# Editing a two-helix minibinder for a Suppressor of forked domain-containing protein

The starting design is a 63-residue minibinder that lays two helices against a Suppressor of forked domain-containing protein from Emiliania huxleyi.

Target, possibly a single domain of the protein: MTFALLVSRVVDLEQQGRDPVQLRQALEALLDRYPLCFGYWKRRAELELAAADEPAAVAVYERAVVPCAYSVEMWTLYCAHAARHWADEPERVRGLFERALQYVGSDYAADGIWD

Starting design: MRRRRRELLRLLRILQREINEADDVVLDPKSSKRERERAERRFERLYQEYRRVERELEREEAR

Co-folded model of the target and the binder:
Amino acid sequence: MTFALLVSRVVDLEQQGRDPVQLRQALEALLDRYPLCFGYWKRRAELELAAADEPAAVAVYERAVVPCAYSVEMWTLYCAHAARHWADEPERVRGLFERALQYVGSDYAADGIWD
Amino acid sequence: MRRRRRELLRLLRILQREINEADDVVLDPKSSKRERERAERRFERLYQEYRRVERELEREEAR
Repeated sequence: MTFALLVSRVVDLEQQGRDPVQLRQALEALLDRYPLCFGYWKRRAELELAAADEPAAVAVYERAVVPCAYSVEMWTLYCAHAARHWADEPERVRGLFERALQYVGSDYAADGIWD
Repeated sequence: MRRRRRELLRLLRILQREINEADDVVLDPKSSKRERERAERRFERLYQEYRRVERELEREEAR
């Protein structure tokens, strides 16, 4: 199944206001084939946040950072969520930021700033 | 080795941004059918290139 067909399904469902079950399924099919698509991981997590299910959204982020381990954009999204939703758990937030920096921070930040 | 690793990580970041840009064109309701088809083909090429660079990074880390 090509990227074009999977995306077309998602676009159609979003434009028609279809129920979240079908949209969730379409996003899962797309992300199973193309797990590098940060934007669709974002959309997938947004469905769970719209349902007020923050733990489910976190589960989506945790799935996403495995294939997207080198994506600054993906880590930024997850870290922003943690900063917003885990304000009462500063060690949890710090632990996530340290994970992100392990993959994208030290090589990127240390190399490029002052050379 | 570490210089090569940093170069490959920069390439992955660039490719991820370009993949996201192509995806944005596909999702944009203002995109014409032609623009969408062009962006979809570009996405497929970028996705393949990302996987190629990722495999190169894995080889560098195994050394």

Binder helix 1 runs from target Tyr70, met by Leu9 and Leu12, past target Leu36 and Phe38 to target Tyr40, met by Asp23 and Leu27. Helix 2 covers target Phe3, Ala4, Tyr34, Leu36 and Cys37.

All structures and binding effects here are computed, not measured. Each variant is made from and compared with the template, the best design so far. Residues belong to the binder unless marked as the target's.

## Helix 2 and the surface around target Phe3 and Leu36

The first variant combines D24S, at a position with no stable target contact, and Y47H, where the tyrosine rests on target Tyr34 and Leu36. It is predicted to be a stronger binder than the starting design and becomes the template. His47 keeps both partners, and Ser24 stays free. Elsewhere, Ile19 gains target Leu36 and Asp23 loses its hydrogen bond to target Tyr40, among other shifts. The smaller ring may let the helices resettle, though neither edit is tested alone.

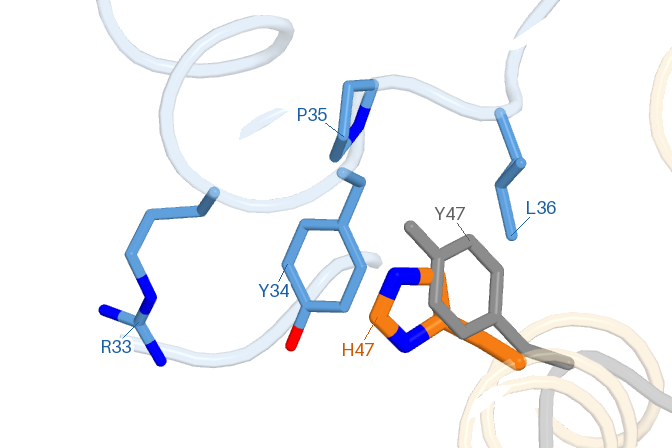
Y47H beside target Tyr34 and Leu36, with the old side chain gray, the new one orange and target residues blue. Each close-up shows one of several predicted models, with close polar atoms joined by dashes; some don't hold up in repeat predictions, and the text doesn't count them.

I19V trims a helix 1 contact with target Leu36, while E40K reverses a helix 2 charge lying against target Phe3 and Ala4. Introduced together, they improve the predicted affinity, and both are kept. Val19 still touches target Leu36, and Lys40 additionally reaches target Val7. Lysine's long hydrocarbon stem may suit this nonpolar patch.

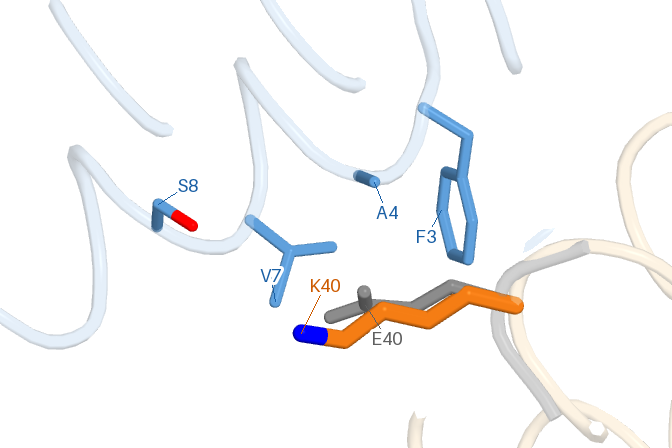
E40K beside target Phe3, Ala4 and Val7.

Next come E44S and R51Y. Glu44 hydrogen-bonds to target Tyr34 and the backbone of target Phe3, whereas Arg51 only grazes target Pro35. If these edits were made, binding would be expected to suffer severely, so the template stays. The variant cannot be placed reliably on the target. Serine may be too short to bridge the glutamate's two partners, but the new tyrosine could also be responsible.

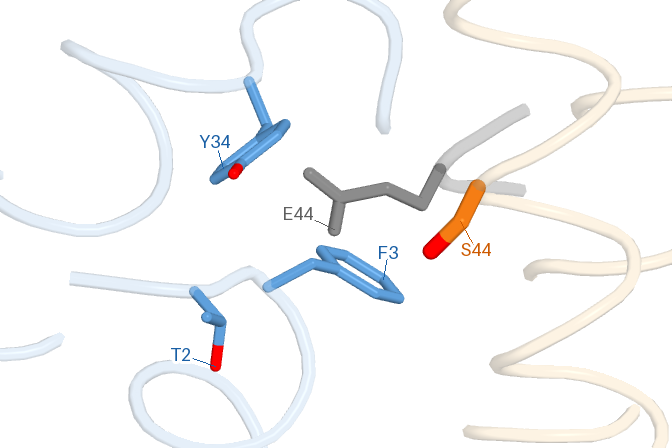
E44S with target Thr2, Phe3 and Tyr34.

V19A shrinks the valine on target Leu36, and E44D shortens the glutamate between target Phe3 and Tyr34. Relative to the template, they make the modelled interaction weaker and are dropped. Ala19 has no lasting contact, and Asp44 retains only its hydrogen bond to target Tyr34. Lost reach at either site could explain the decline.

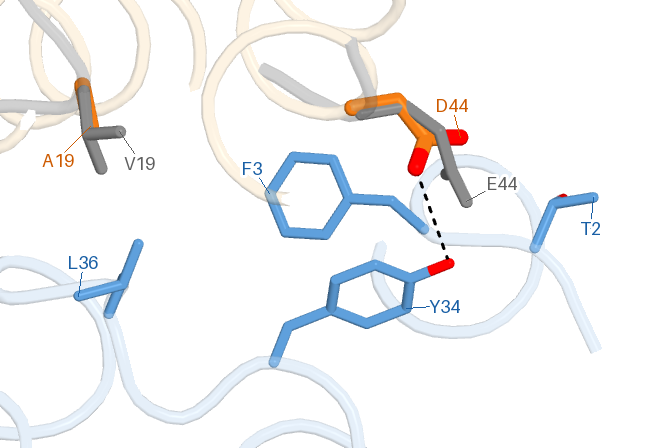
E44D and V19A with target Phe3, Tyr34 and Leu36.

D23N neutralizes an aspartate that touches target Cys37 and bonds to the backbone of target Phe38 and Gly39. F43I replaces a ring lying on target Phe3, Tyr34, Leu36 and Cys37. Following these edits, the complex shows improved predicted binding, and both enter the template. Asn23 meets target Cys37 and Tyr40 and keeps the bond to target Gly39, while Ile43 touches only target Phe3. Gln16 and His47 gain hydrogen bonds to the target's Leu36 backbone, perhaps because less bulk or charge lets this loop sit closer.

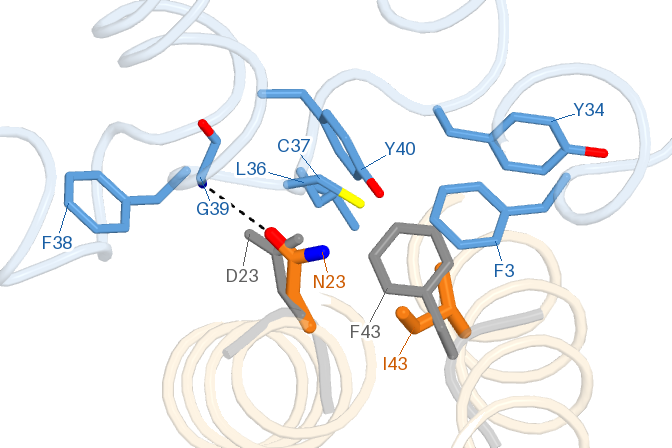
D23N and F43I with target Phe3, Tyr34 and Leu36 through Tyr40.

I43N and Y50N put small amides in place of side chains resting on target Phe3 and Leu36, respectively. This variant is predicted to be a weaker binder and is set aside. Each asparagine keeps its predecessor's partner, so the contacts alone do not explain the result. A polar amide may be a poor match for a surface such as the target's Phe3 ring.

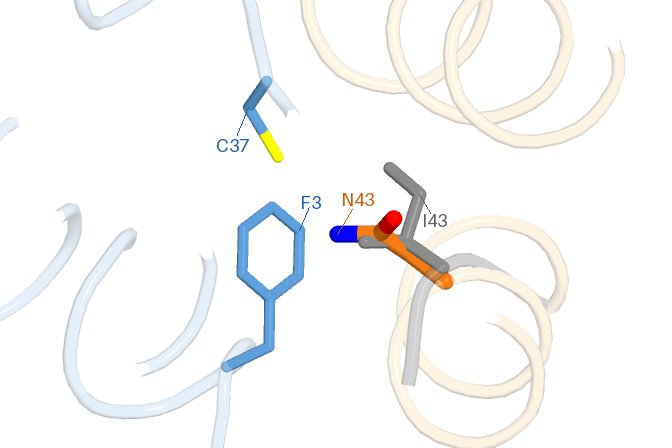
I43N beside target Phe3 and Cys37.

## Around target Phe38 and Tyr34

N23Q lengthens the amide beside target Cys37, Gly39 and Tyr40, and E37A removes a helix 2 glutamate that just brushes target Ala4. Introduced into the binder, they leave the computed affinity about the same, and the template is retained. Gln23 trades target Tyr40 for target Phe38, adding a backbone hydrogen bond, while Ala37 sits free. An extra bond evidently need not bring a predicted gain.

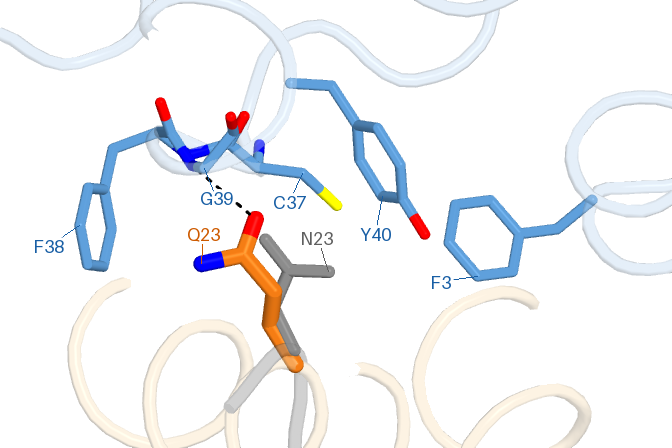
N23Q beside target Cys37, Phe38, Gly39 and Tyr40.

K40Y and E44Y replace the lysine on target Phe3, Ala4 and Val7 and the glutamate bridging target Phe3 and Tyr34. If both were made, binding would be expected to weaken, so neither is kept. The binder's Tyr40 covers the same patch, but Tyr44 merely leans on target Tyr34. Losing both of the glutamate's hydrogen bonds is the likely cost.

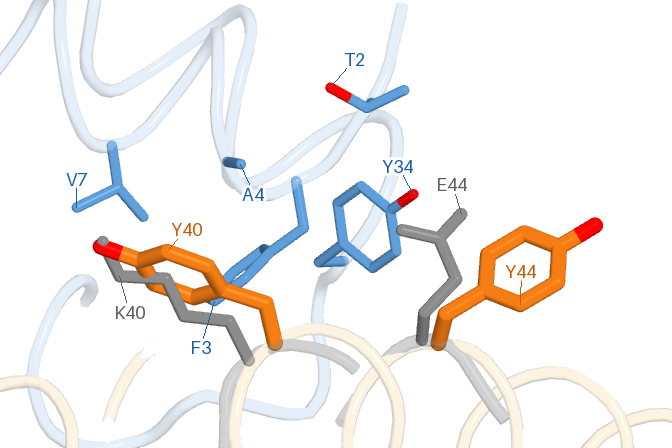
K40Y and E44Y with target Phe3, Ala4, Val7 and Tyr34.

N20F replaces a helix 1 amide bonded to target Ser71 and Glu73, and I43L reshapes the contact with target Phe3. Relative to the template, they make the predicted interaction far weaker and are discarded. Phe20 lies against target Phe38 and Glu73 without hydrogen bonds, and Leu43 still meets target Phe3. Covering polar groups with a ring that cannot bond to them may be costly, though the leucine could contribute.

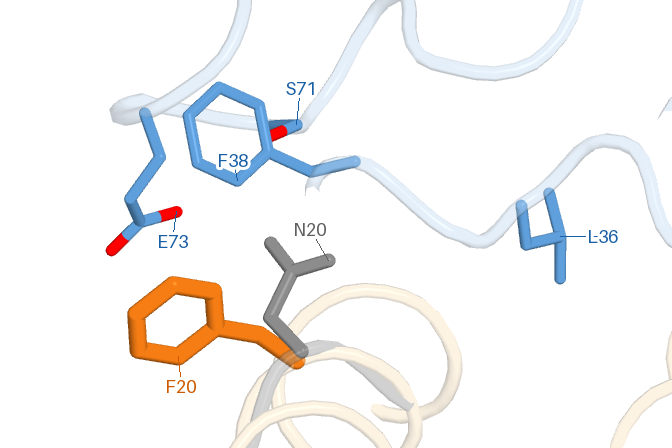
N20F beside target Phe38, Ser71 and Glu73.

K40E and E44K swap the lysine on the target's Phe3, Ala4 and Val7 patch with the glutamate bonded to target Phe3 and Tyr34. Following the swap, the modelled complex shows impaired binding, and the template stands. Glu40 no longer reaches target Val7, and Lys44 touches target Tyr34 with neither hydrogen bond. Net charge is unchanged, which suggests that the placement of each side chain matters.

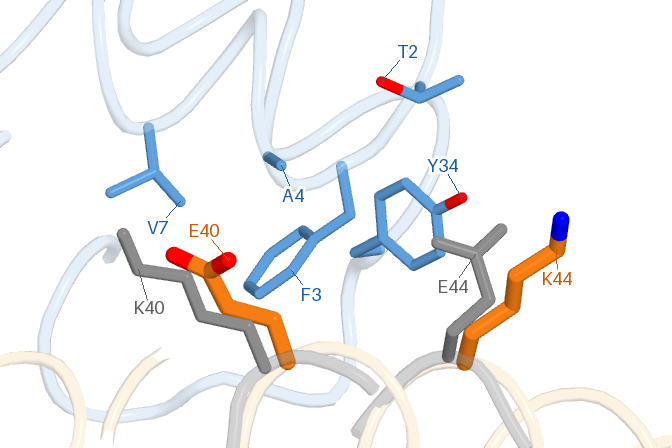
K40E and E44K with target Phe3, Val7 and Tyr34.

## The target's Tyr70 and Leu36 loops

R13M changes a helix 1 arginine resting on target Tyr70, and R51K changes one that in the template bonds to the backbone of target Arg33. The variant is predicted to be an about equally effective binder and is not adopted. Met13 keeps the ring contact, while Lys51 loses its hold. A hydrocarbon stem may suffice at position 13, and the bond from position 51 seems to add little.

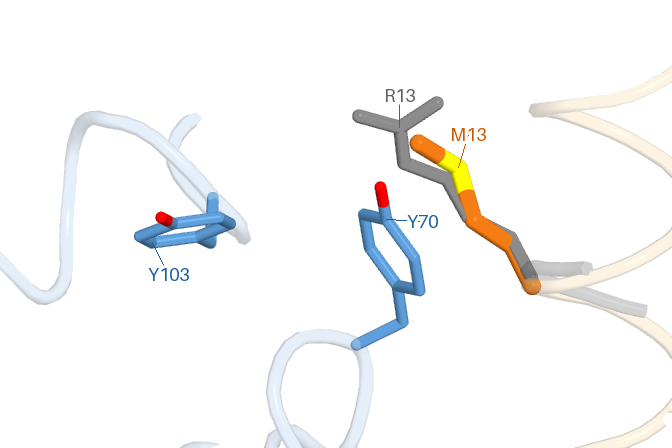
R13M with target Tyr70 and Tyr103.

N23M and H47K alter two backbone partners: Asn23 bonds to target Gly39, and His47 bonds to target Leu36 while also resting on target Tyr34. Introduced together, they severely compromise the predicted affinity and are rejected. No dependable bound arrangement emerges, so the new contacts are unknown. Disturbing both helices' hold on the same stretch of target is a plausible cause.

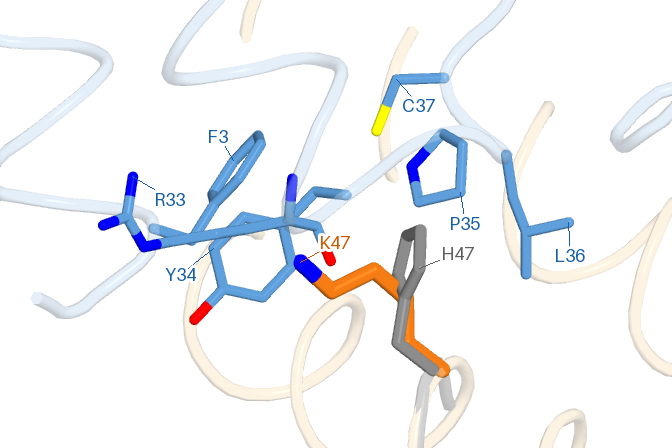
H47K, overlaid on the template's pose, with target Tyr34, Pro35 and Leu36.

L12E and Q16E bring two acids to helix 1. Both old residues touch target Tyr70, and Gln16 also bonds to the target's Leu36 backbone. If these edits were made, binding is predicted to decline, so they are left out. Glu12 disengages, and Glu16 bonds instead to the backbone of target Tyr70 and Ser71. Glutamate lacks glutamine's hydrogen bond donor, which may explain the switch, and the lost leucine packing may also count.

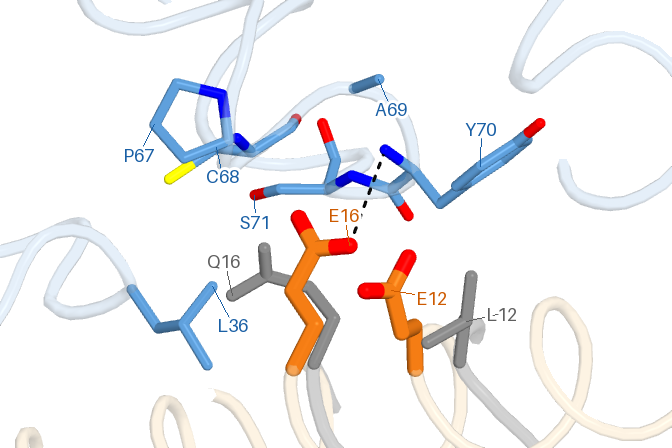
Q16E and L12E with target Leu36, Cys68, Tyr70 and Ser71.

N20D puts a charge on the residue bonded to target Ser71 and Glu73, and Y50A removes a ring lying on target Leu36. Relative to the template, they make the computed interaction stronger, and both are carried forward. Asp20 keeps the bond to target Ser71 and nestles against target Phe38 and Glu73. Ala50 only skims target Leu36, and Ile43 gains target Cys37. Less bulk on helix 2 may allow a closer fit, but the edits' effects cannot be separated.

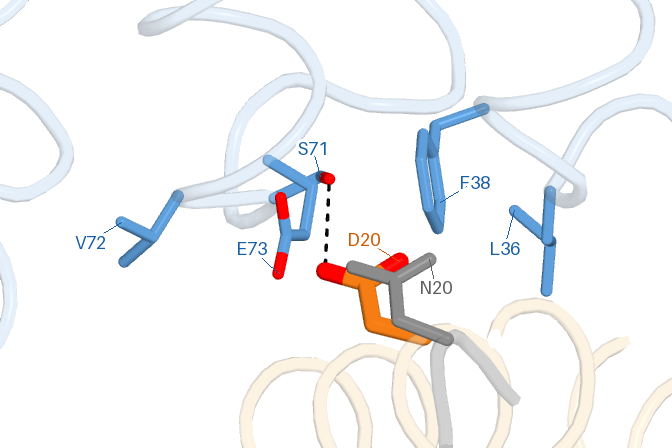
N20D beside target Phe38, Ser71 and Glu73.

L12K replaces the leucine on target Tyr70, and E44D again shortens the acid bridging target Phe3 and Tyr34. Following these edits, predicted binding is essentially unchanged, and the template remains. Lys12 keeps the ring contact, probably through its stem, and this time Asp44 makes both hydrogen bonds. Aspartate thus seems tolerable here, hinting that the earlier decline involved Ala19 or the different template.

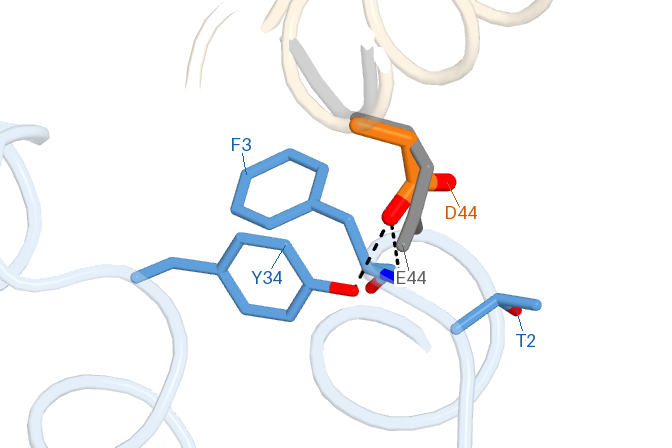
E44D with target Thr2, Phe3 and Tyr34.

L27H changes the helix 1 leucine on target Gly39 and Tyr40, and H47N changes the histidine on target Tyr34 and Leu36. This variant is predicted to be a much weaker binder and is dropped. His27 hydrogen-bonds to target Tyr40 and Arg43, while Asn47 leaves target Leu36 and bonds to the target's Arg33 backbone. Asn23 loses target Cys37 and Gly39, so the new bonds may come at the expense of the central fit.

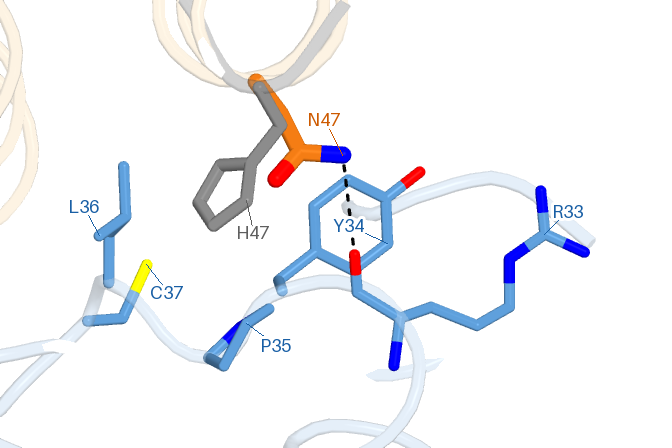
H47N beside target Arg33, Tyr34 and Leu36.

R13A and Q16N shorten two residues that touch target Tyr70 and bond to the backbone of target Tyr103 and Leu36, respectively. Introduced into the binder, they greatly reduce the predicted affinity and are not kept. Both still touch target Tyr70, but those bonds vanish, and Asn16 turns to the backbone of target Tyr70 and Ser71. Glu16 made the same switch, suggesting that the link to target Leu36 matters, although Ala13 may share the blame.

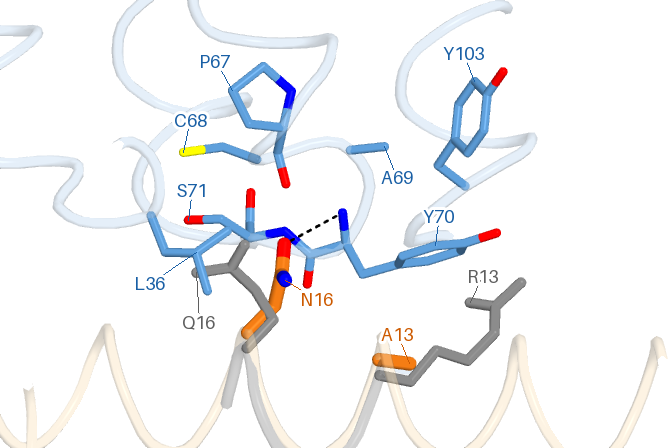
Q16N and R13A with target Leu36, Tyr70, Ser71 and Tyr103.

## The whole interface

The best design carries I19V, N20D, D23N, D24S, E40K, F43I, Y47H and Y50A. It is predicted to bind far better than the starting design, with a confidently modelled interface.

Final design: MRRRRRELLRLLRILQREVDEANSVVLDPKSSKRERERAKRRIERLHQEARRVERELEREEAR

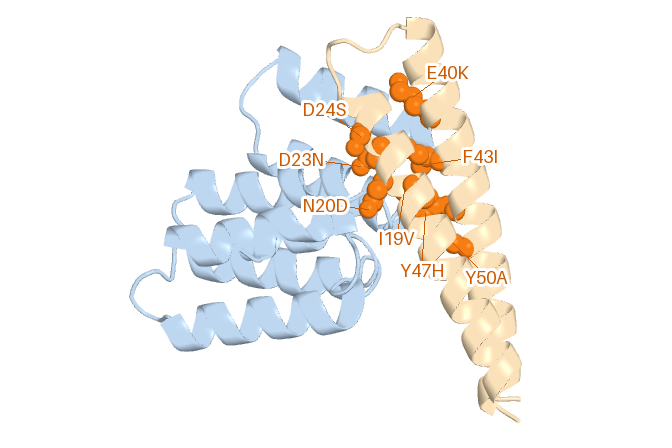
The final complex, with the target pale blue, the binder pale orange and side chains that differ from the start as orange spheres.

The predictions favor a binder that hydrogen-bonds to the target backbone from Leu36 to Gly39, using glutamine at 16, histidine at 47 and an amide at 23. They also favor an acid at 44 bridging target Phe3 and Tyr34, and a small polar residue at 20 for target Ser71. Around these bonds, they prefer aliphatic packing from Val19, Leu27 and Ile43, lysine at 40 reaching target Val7, and long hydrocarbon stems at 12 and 13 against target Tyr70. Position 50 can be small.

Because the edits came in pairs, the warnings are tentative. The predictions disfavor shortening or charging Gln16, alanine at 19, a bulky ring at 20, a polar residue at 43, removing the acid at 44, and replacing His47 with lysine or asparagine.